The target was a tautomerase enzyme from Kitasatospora. The site lay across helices and neighbouring loops, where acidic side chains bordered a small nonpolar patch.

Target sequence: MPMLDVHIPDGALRPEAEAALLDRITEILIRYEGFDPADPVTRSVSWLFLHRPAAVYVGGRIADAPRYKVVPSVPEGQLDVEKRAGVIADVTEAILDAENGAWPRDPARIWVFPTEIPEGHWGGYGQIRPLATILARLTDDDHDRARTLATERITASRTERHSLPGPTAQL

The starting design was a helical minibinder of 74 residues: MDQEVFDALMRGLEALMTRSAEAFRALMAEVLKSYDDMSPAQKRRFRAIYRRWYRYDKRREARRLGLPVRGRAR

A model of the two together, with the target as the first chain:
């Protein structure tokens, strides 16, 4: 279940194109997390906060074209490296499509930061929401399956993190 | 949930499905407040109704925006 922060400058997109874009971004994240965008419970817990920056500065000067930032927040284990790459690509394409030629198609105007919230750090309903609890809610209350899947995904995510290069390898 | 109440809510959703996307969404939001009161069979029926509306609404929205209709990759 994604929690999305989407930053779109006021007037960058036509209102109808923007509404369609925000639904498309929501669907992209639902699908990449492995959920069904046609499920009412999944939709009800897939939130998007639309932010209007008062101004955007590039290199310390006012932007001369629309700049976008998208920050998906998902539970730990829900997006591996391949899924994160897919989210970045598909969200970027969705924004450029929504511009509909008002600006040259330039992905350099878009940042996408897929973010994992560590297990035990997701709060909802005034309580910690474990990934197994989230999955059970969204998979027809099959708690045994939800626990198995949560353990598998969290383990895989932690294994992936341990295989990343050391601090000096990524220059 | 009481089966007669549930059946009435589902009839309401079905009646709105092709008439008003806004009215459908409003009733859907109200029904969702009682999701945990539904039996497993009621949950399955409710989800099936939503999925049917979802496919309808995506086609309708695509036509309104001049986008490709479902029958091609989305």

Nothing here was measured, as both the structures and the outcomes came from computational prediction.

In the starting model, binder L32 and Y35 on helix 2, with F46 and Y50 on helix 3, covered the patch around target P40 and V41. Binder Y54 lay against target P37 and A38, while the basic side chains of helix 3 paired with the target's carboxylates. Each candidate was built on the best design so far, called the reference, and compared with it. All changes were to the binder.

The first candidate carried Y50W/K58S, both on helix 3. Y50 had rested on target A38, D39 and P40, and K58 had formed salt bridges with target D23 and E27. The pair was predicted to be strongly deleterious, and the binder could no longer be placed reliably. A bulkier ring may have fitted poorly, and serine could not replace lysine's charge.

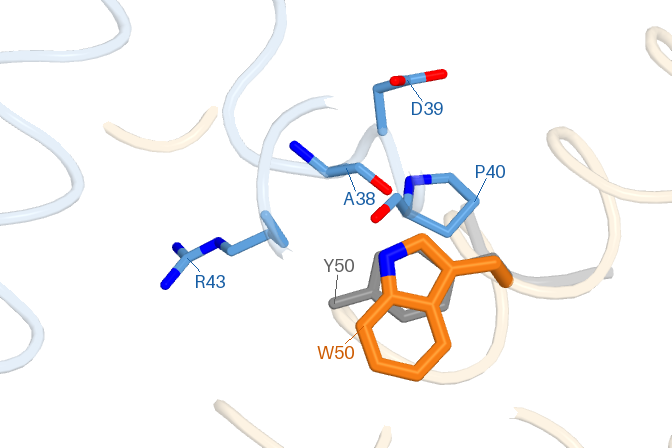
Y50W beside target A38, D39, P40 and R43, with the old side chain gray, the new one orange and target residues blue. Dashes in these pictures mark polar contacts in a single prediction; only those that persist from model to model count as bonds in the text.

Next came L9K/E61A, on helices 1 and 3, where neither residue had made lasting contact with the target. This was predicted to be beneficial and became the reference. The new residues made no lasting contact either. Both changes made the binder more positive, which may have suited an acidic site.

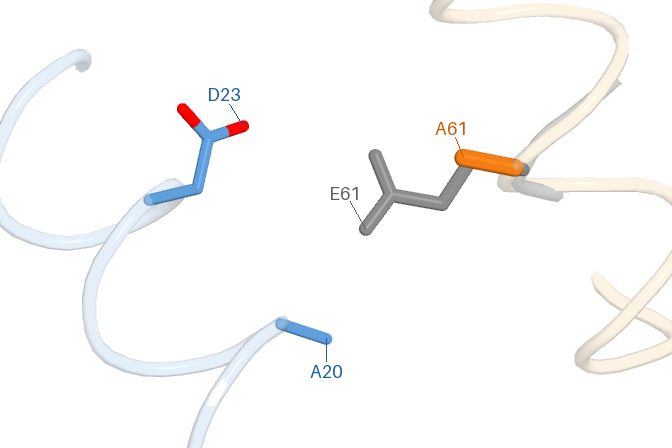
E61A near target A20 and D23.

D36L/Y50D/Y54W/K58R altered binder D36, the salt-bridge partner of target R137, along with Y50 on the patch and K58 between the two carboxylates. Y54 had hydrogen-bonded to target E27 and R43. The predicted effect was severely deleterious, with no dependable binding mode. Among several possible causes, aspartate at 50 replaced a packing ring with a negative charge beside target D39.

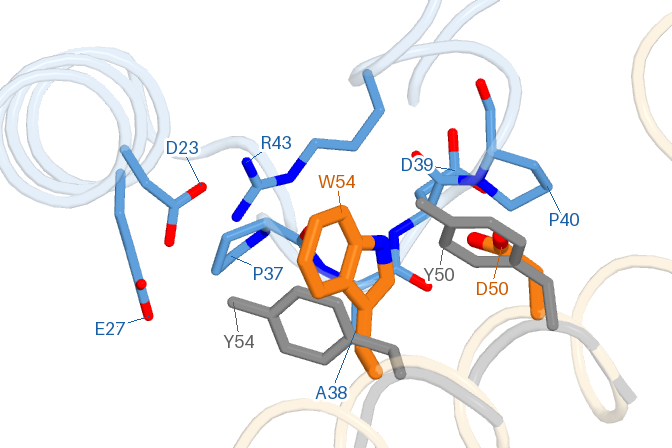
Y54W and Y50D, laid onto the earlier design's pose, with target E27, P37, D39, P40 and R43.

Y35I/Y50S/R51M/Y54V replaced both of those tyrosines, together with Y35, which had leaned on target V41, and R51, which had paired with target D36. It was predicted to be highly deleterious, and the model found no convincing complex. Stripping away aromatic surface and a charge probably left too little to hold the site.

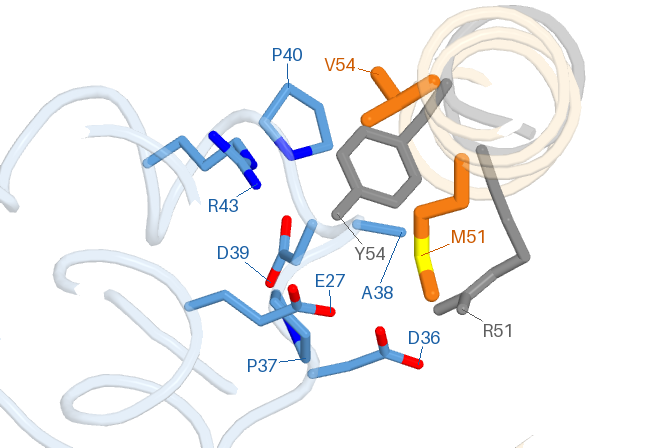
Y54V and R51M with target E27, D36, P37, A38 and R43.

In M28P/S34Y/L65A/R72G, M28 had grazed target P40 and L65 had lain against target E16, while S34 and R72 had no regular partners. The set came out strongly deleterious in the prediction, leaving the binder's placement uncertain. Proline lacks a backbone amide hydrogen and may have disturbed helix 2, although shortening L65 could also have mattered.

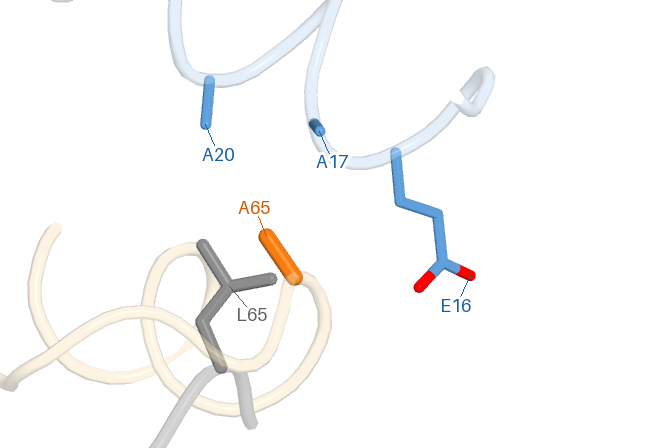
L65A beside target E16, A17 and A20.

L32Y/L65I changed the leucines that had touched target V41 and E16, respectively. A large deleterious effect was predicted. Y32 kept V41, reached target S44 and hydrogen-bonded to both S44 and target R137, and binder R47 gained a hydrogen bond to the backbone of target L138. I65, however, lost E16. The added polar bonds apparently did not make up for the altered packing.

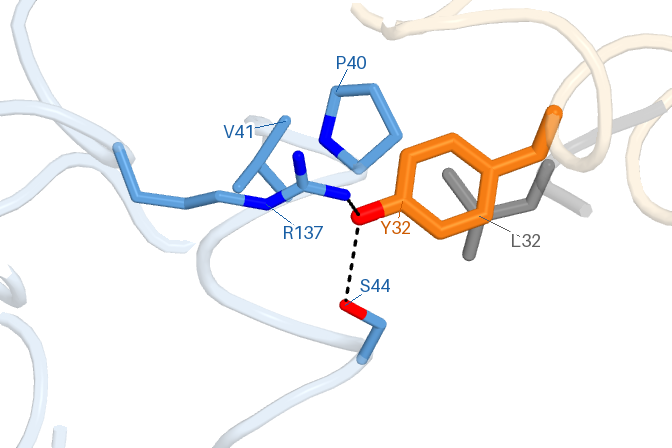
L32Y among target P40, V41, S44 and R137.

M28Q/Y50L/Y54F/L65V returned to the methionine near target P40, the tyrosines spanning target P37 to R43, and the leucine on target E16. It was predicted to be severely deleterious, and no trustworthy arrangement emerged. Phenylalanine lacked the hydroxyl that Y54 had used for hydrogen bonding, and leucine lacked the flat face of Y50, so either loss could have contributed.

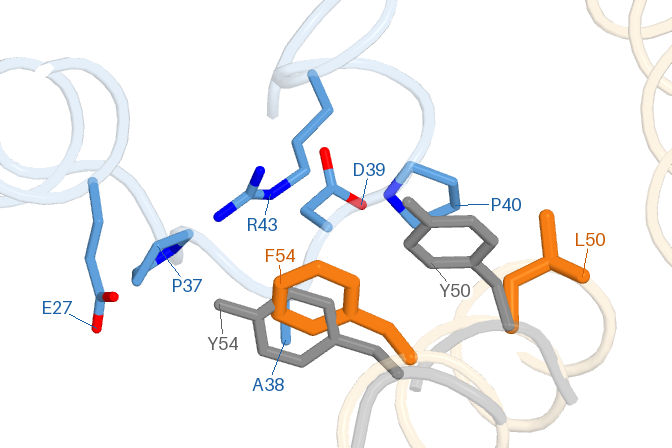
Y54F and Y50L with target E27, P37, A38, P40 and R43.

M17I/R25M/M28N/V31L fell on helices 1 and 2, and of these residues only M28 had brushed the target, at P40. The combination was predicted to be beneficial and was carried forward. N28 touched P40 just as lightly, the others stayed out of the interface, and binder Y54 lost its hydrogen bond to target R43. These contacts did not explain the gain.

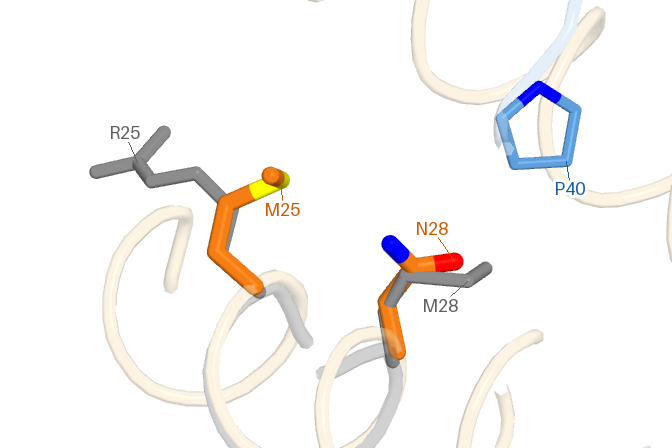
M28N and R25M with target P40.

N28L/R51Q changed that new asparagine at the edge of target P40, along with the arginine that had bridged to target D36 and rested on target A38. The prediction was deleterious. L28 remained peripheral, and Q51 kept A38 but lost the salt bridge, which suggested that the charge at 51 had been useful.

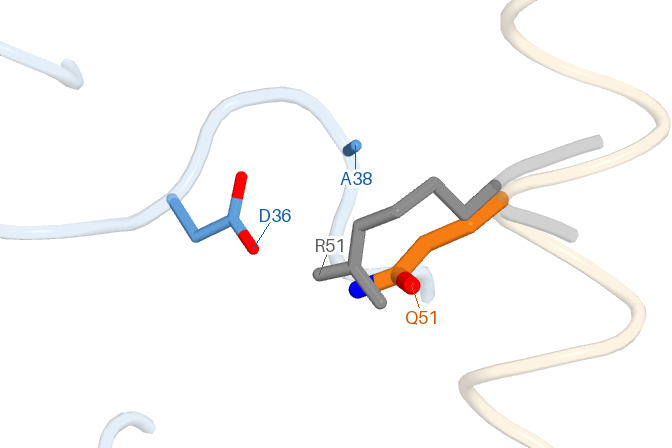
R51Q beside target D36 and A38.

In L32W/Y35T/D36E/R74K, L32 and Y35 had shared target V41, with L32 also on target P40. Binder D36 had paired with target R137, and R74 had been free. This candidate was predicted to be strongly deleterious. W32 lay on target R43 and S44, T35 hydrogen-bonded to R137, and E36 met target Y125 and bridged to target R129 and R137. These residues had given up the nonpolar patch, which probably cost more than the new contacts returned.

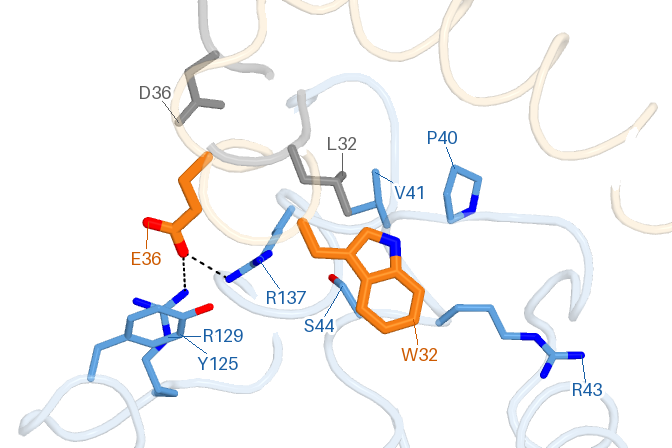
L32W and D36E with target P40, V41, S44, R129 and R137.

G12A/N28P involved a helix 1 glycine with no regular target partner and the asparagine skimming target P40. The model rated the pair highly deleterious. Neither new residue held a contact. As with the earlier proline at 28, distortion of helix 2 was a plausible cause, though proline was never tried alone.

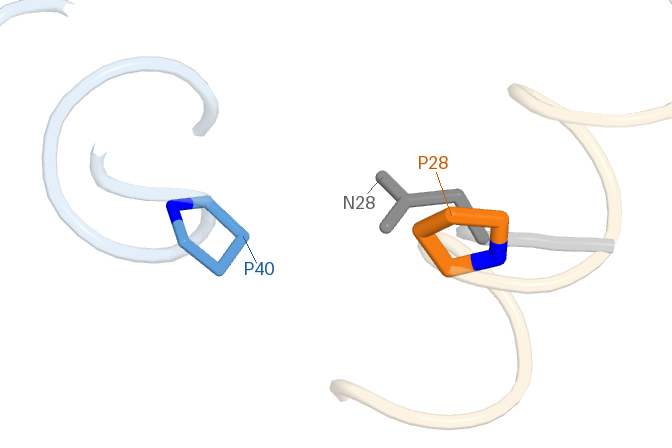
N28P near target P40.

F46Y/Y54E/K58Q/R74E changed the free R74 and much of the binding face of helix 3. F46 had sat on target P40, Y54 on target E27, P37 and A38, and K58 between target D23 and E27. It was predicted to be severely deleterious, with no reliable docking. Placing a carboxylate near E27 while removing the neighbouring positive charge probably turned attraction into repulsion.

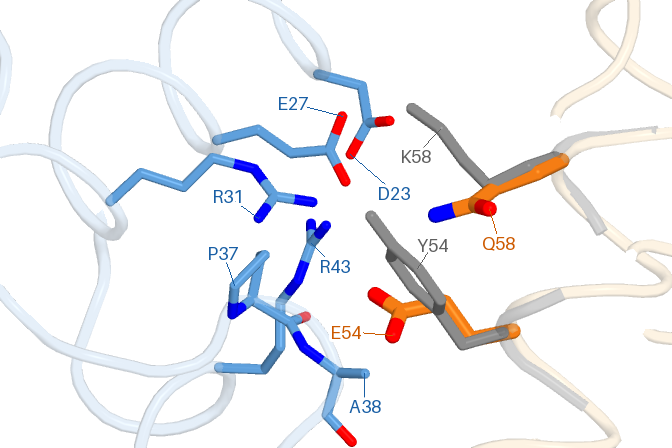
Y54E and K58Q, laid onto the earlier design's pose, with target D23, E27, P37 and R43.

E4A/R55H replaced residues on helices 1 and 3 that had no persistent target contact. Predicted to be beneficial, it became the reference. A4 and H55 also stayed out of the interface, so the contacts offered no explanation.

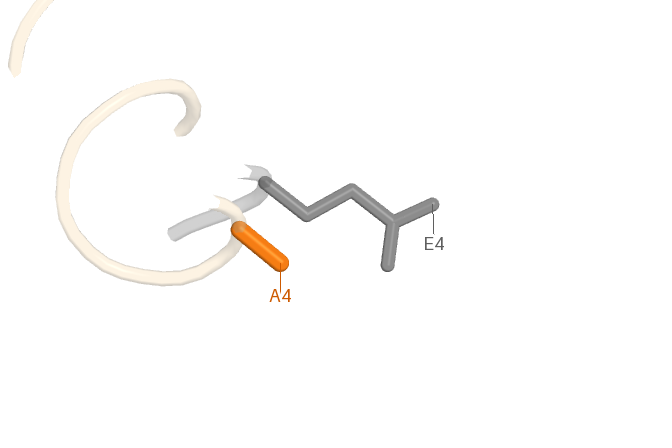
E4A, with no target residue close enough to be drawn.

R51K/K58R swapped the basic residues that had paired with target D36 and with target D23 and E27, respectively. The exchange was predicted to be strongly deleterious. The salt bridges survived, but the hydrogen bond from binder Y54 moved from target E27 to target R43. Side-chain shape may therefore have mattered as well as charge.

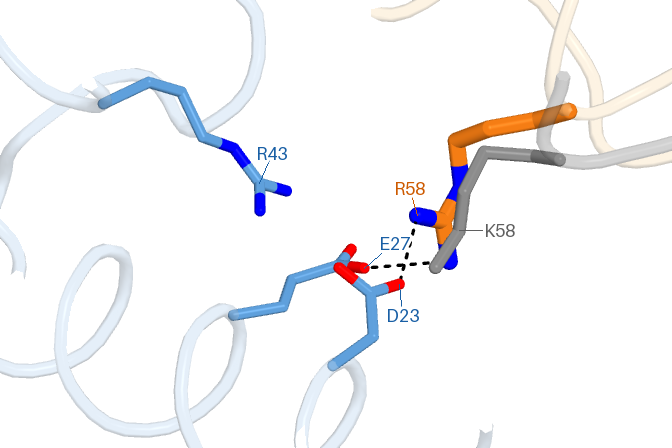
K58R with target D23, E27 and R43.

Of the residues changed in A23G/S34L/R47K/R70A, only R47 on helix 3 had engaged the target, lying on P40 and, in this reference, pairing with D140. The set was predicted to be beneficial and was kept. K47 lay against target D39 and P40 and bridged to both D39 and D140. Linking two acidic loops was a plausible advantage, but the other changes could have shared the credit.

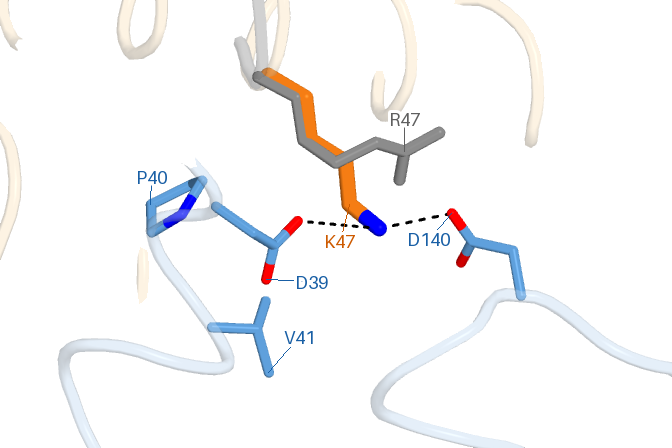
R47K among target D39, P40, V41 and D140.

Y35D/K58R altered the tyrosine on target V41 and the lysine paired with target D23 and E27. Its predicted effect was highly deleterious. R58 kept those bridges, while D35 left V41 and took over target R137 from binder D36. Binder Y54 gained packing on target R43, and binder K47 lost its packing on target D39. Uncovering V41 may have hurt, as may arginine at 58.

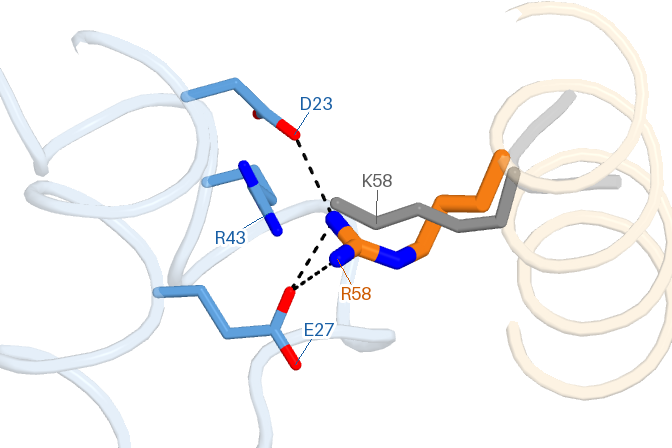
K58R beside target D23, E27 and R43.

K47Q/R51K replaced the lysine bridging target D39 and D140 and the arginine paired with target D36. It was predicted to be strongly deleterious. Q47 retained only target P40, whereas K51 preserved the arginine's contacts. The lost charge at 47 was the likelier cause, although R51K had also appeared in an earlier deleterious pair.

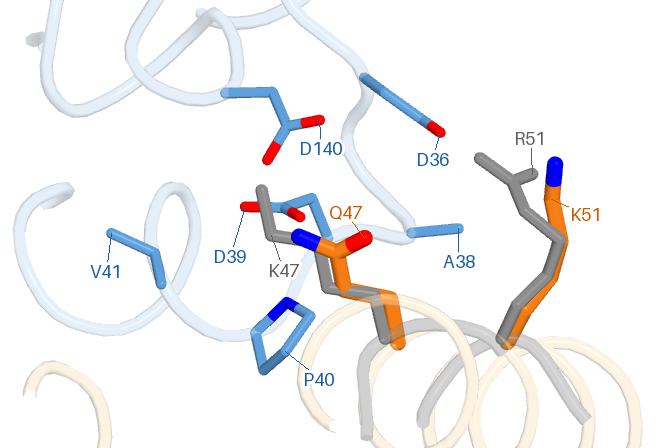
K47Q and R51K with target D36, A38, D39, P40 and D140.

Y35F/P40R changed the tyrosine on target V41 and the binder's own P40, a helix 3 residue with no regular partner. The outcome was predicted to be deleterious. F35 touched target V41 and R137, R40 paired with target D140, and binder K43 paired with target D141. Binder K47 lost its bridge to D140 and its packing on target D39, so the new arginine may have competed with it.

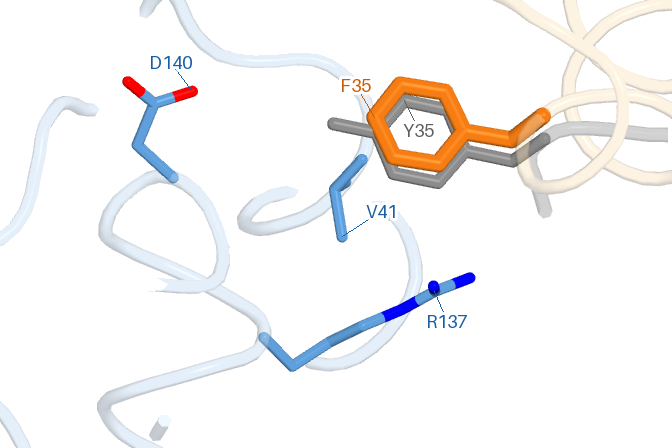
Y35F with target V41, R137 and D140.

The best design overall combined L9K/E61A, M17I/R25M/M28N/V31L, E4A/R55H and A23G/S34L/R47K/R70A. It was predicted to be far better than the start, with a confidently modelled interface.

Final sequence: MDQAVFDAKMRGLEALITRSAEGFMALNAELLKLYDDMSPAQKRRFKAIYRRWYHYDKRRAARRLGLPVAGRAR

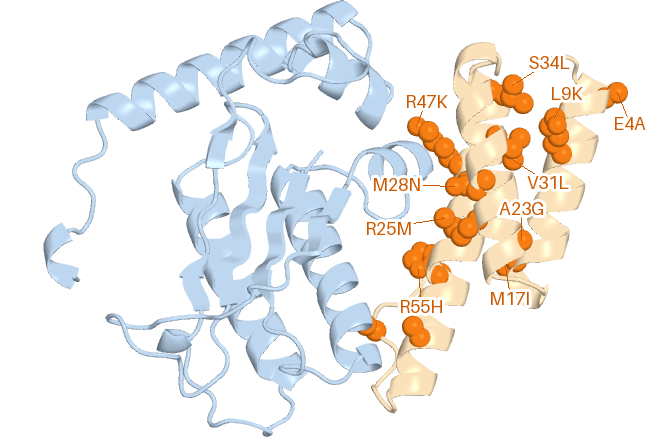
The final complex, with the target pale blue, the binder pale orange and side chains that differ from the start as orange spheres.

The predictions favored a binder that covered target P40 and V41 with the nonpolar surfaces of L32, Y35 and F46. They favored tyrosines at binder positions 50 and 54, lying along target P37 to P40, with Y54 hydrogen-bonded to target E27. Around this core they preferred complementary charges: binder K47 for target D39 and D140, binder R51 for target D36, binder K58 for target D23 and E27, and binder D36 for target R137. Binder L65 extended the interface to target E16.

The predictions disfavored candidates that replaced the interface tyrosines, put a large aromatic at 32 or proline at 28, neutralized or swapped the basic residues at 51 and 58, or removed or competed with the charge at 47. Because changes always came in groups, these preferences remained inferences. The predicted gains came from candidates that preserved the core and mostly changed residues outside it.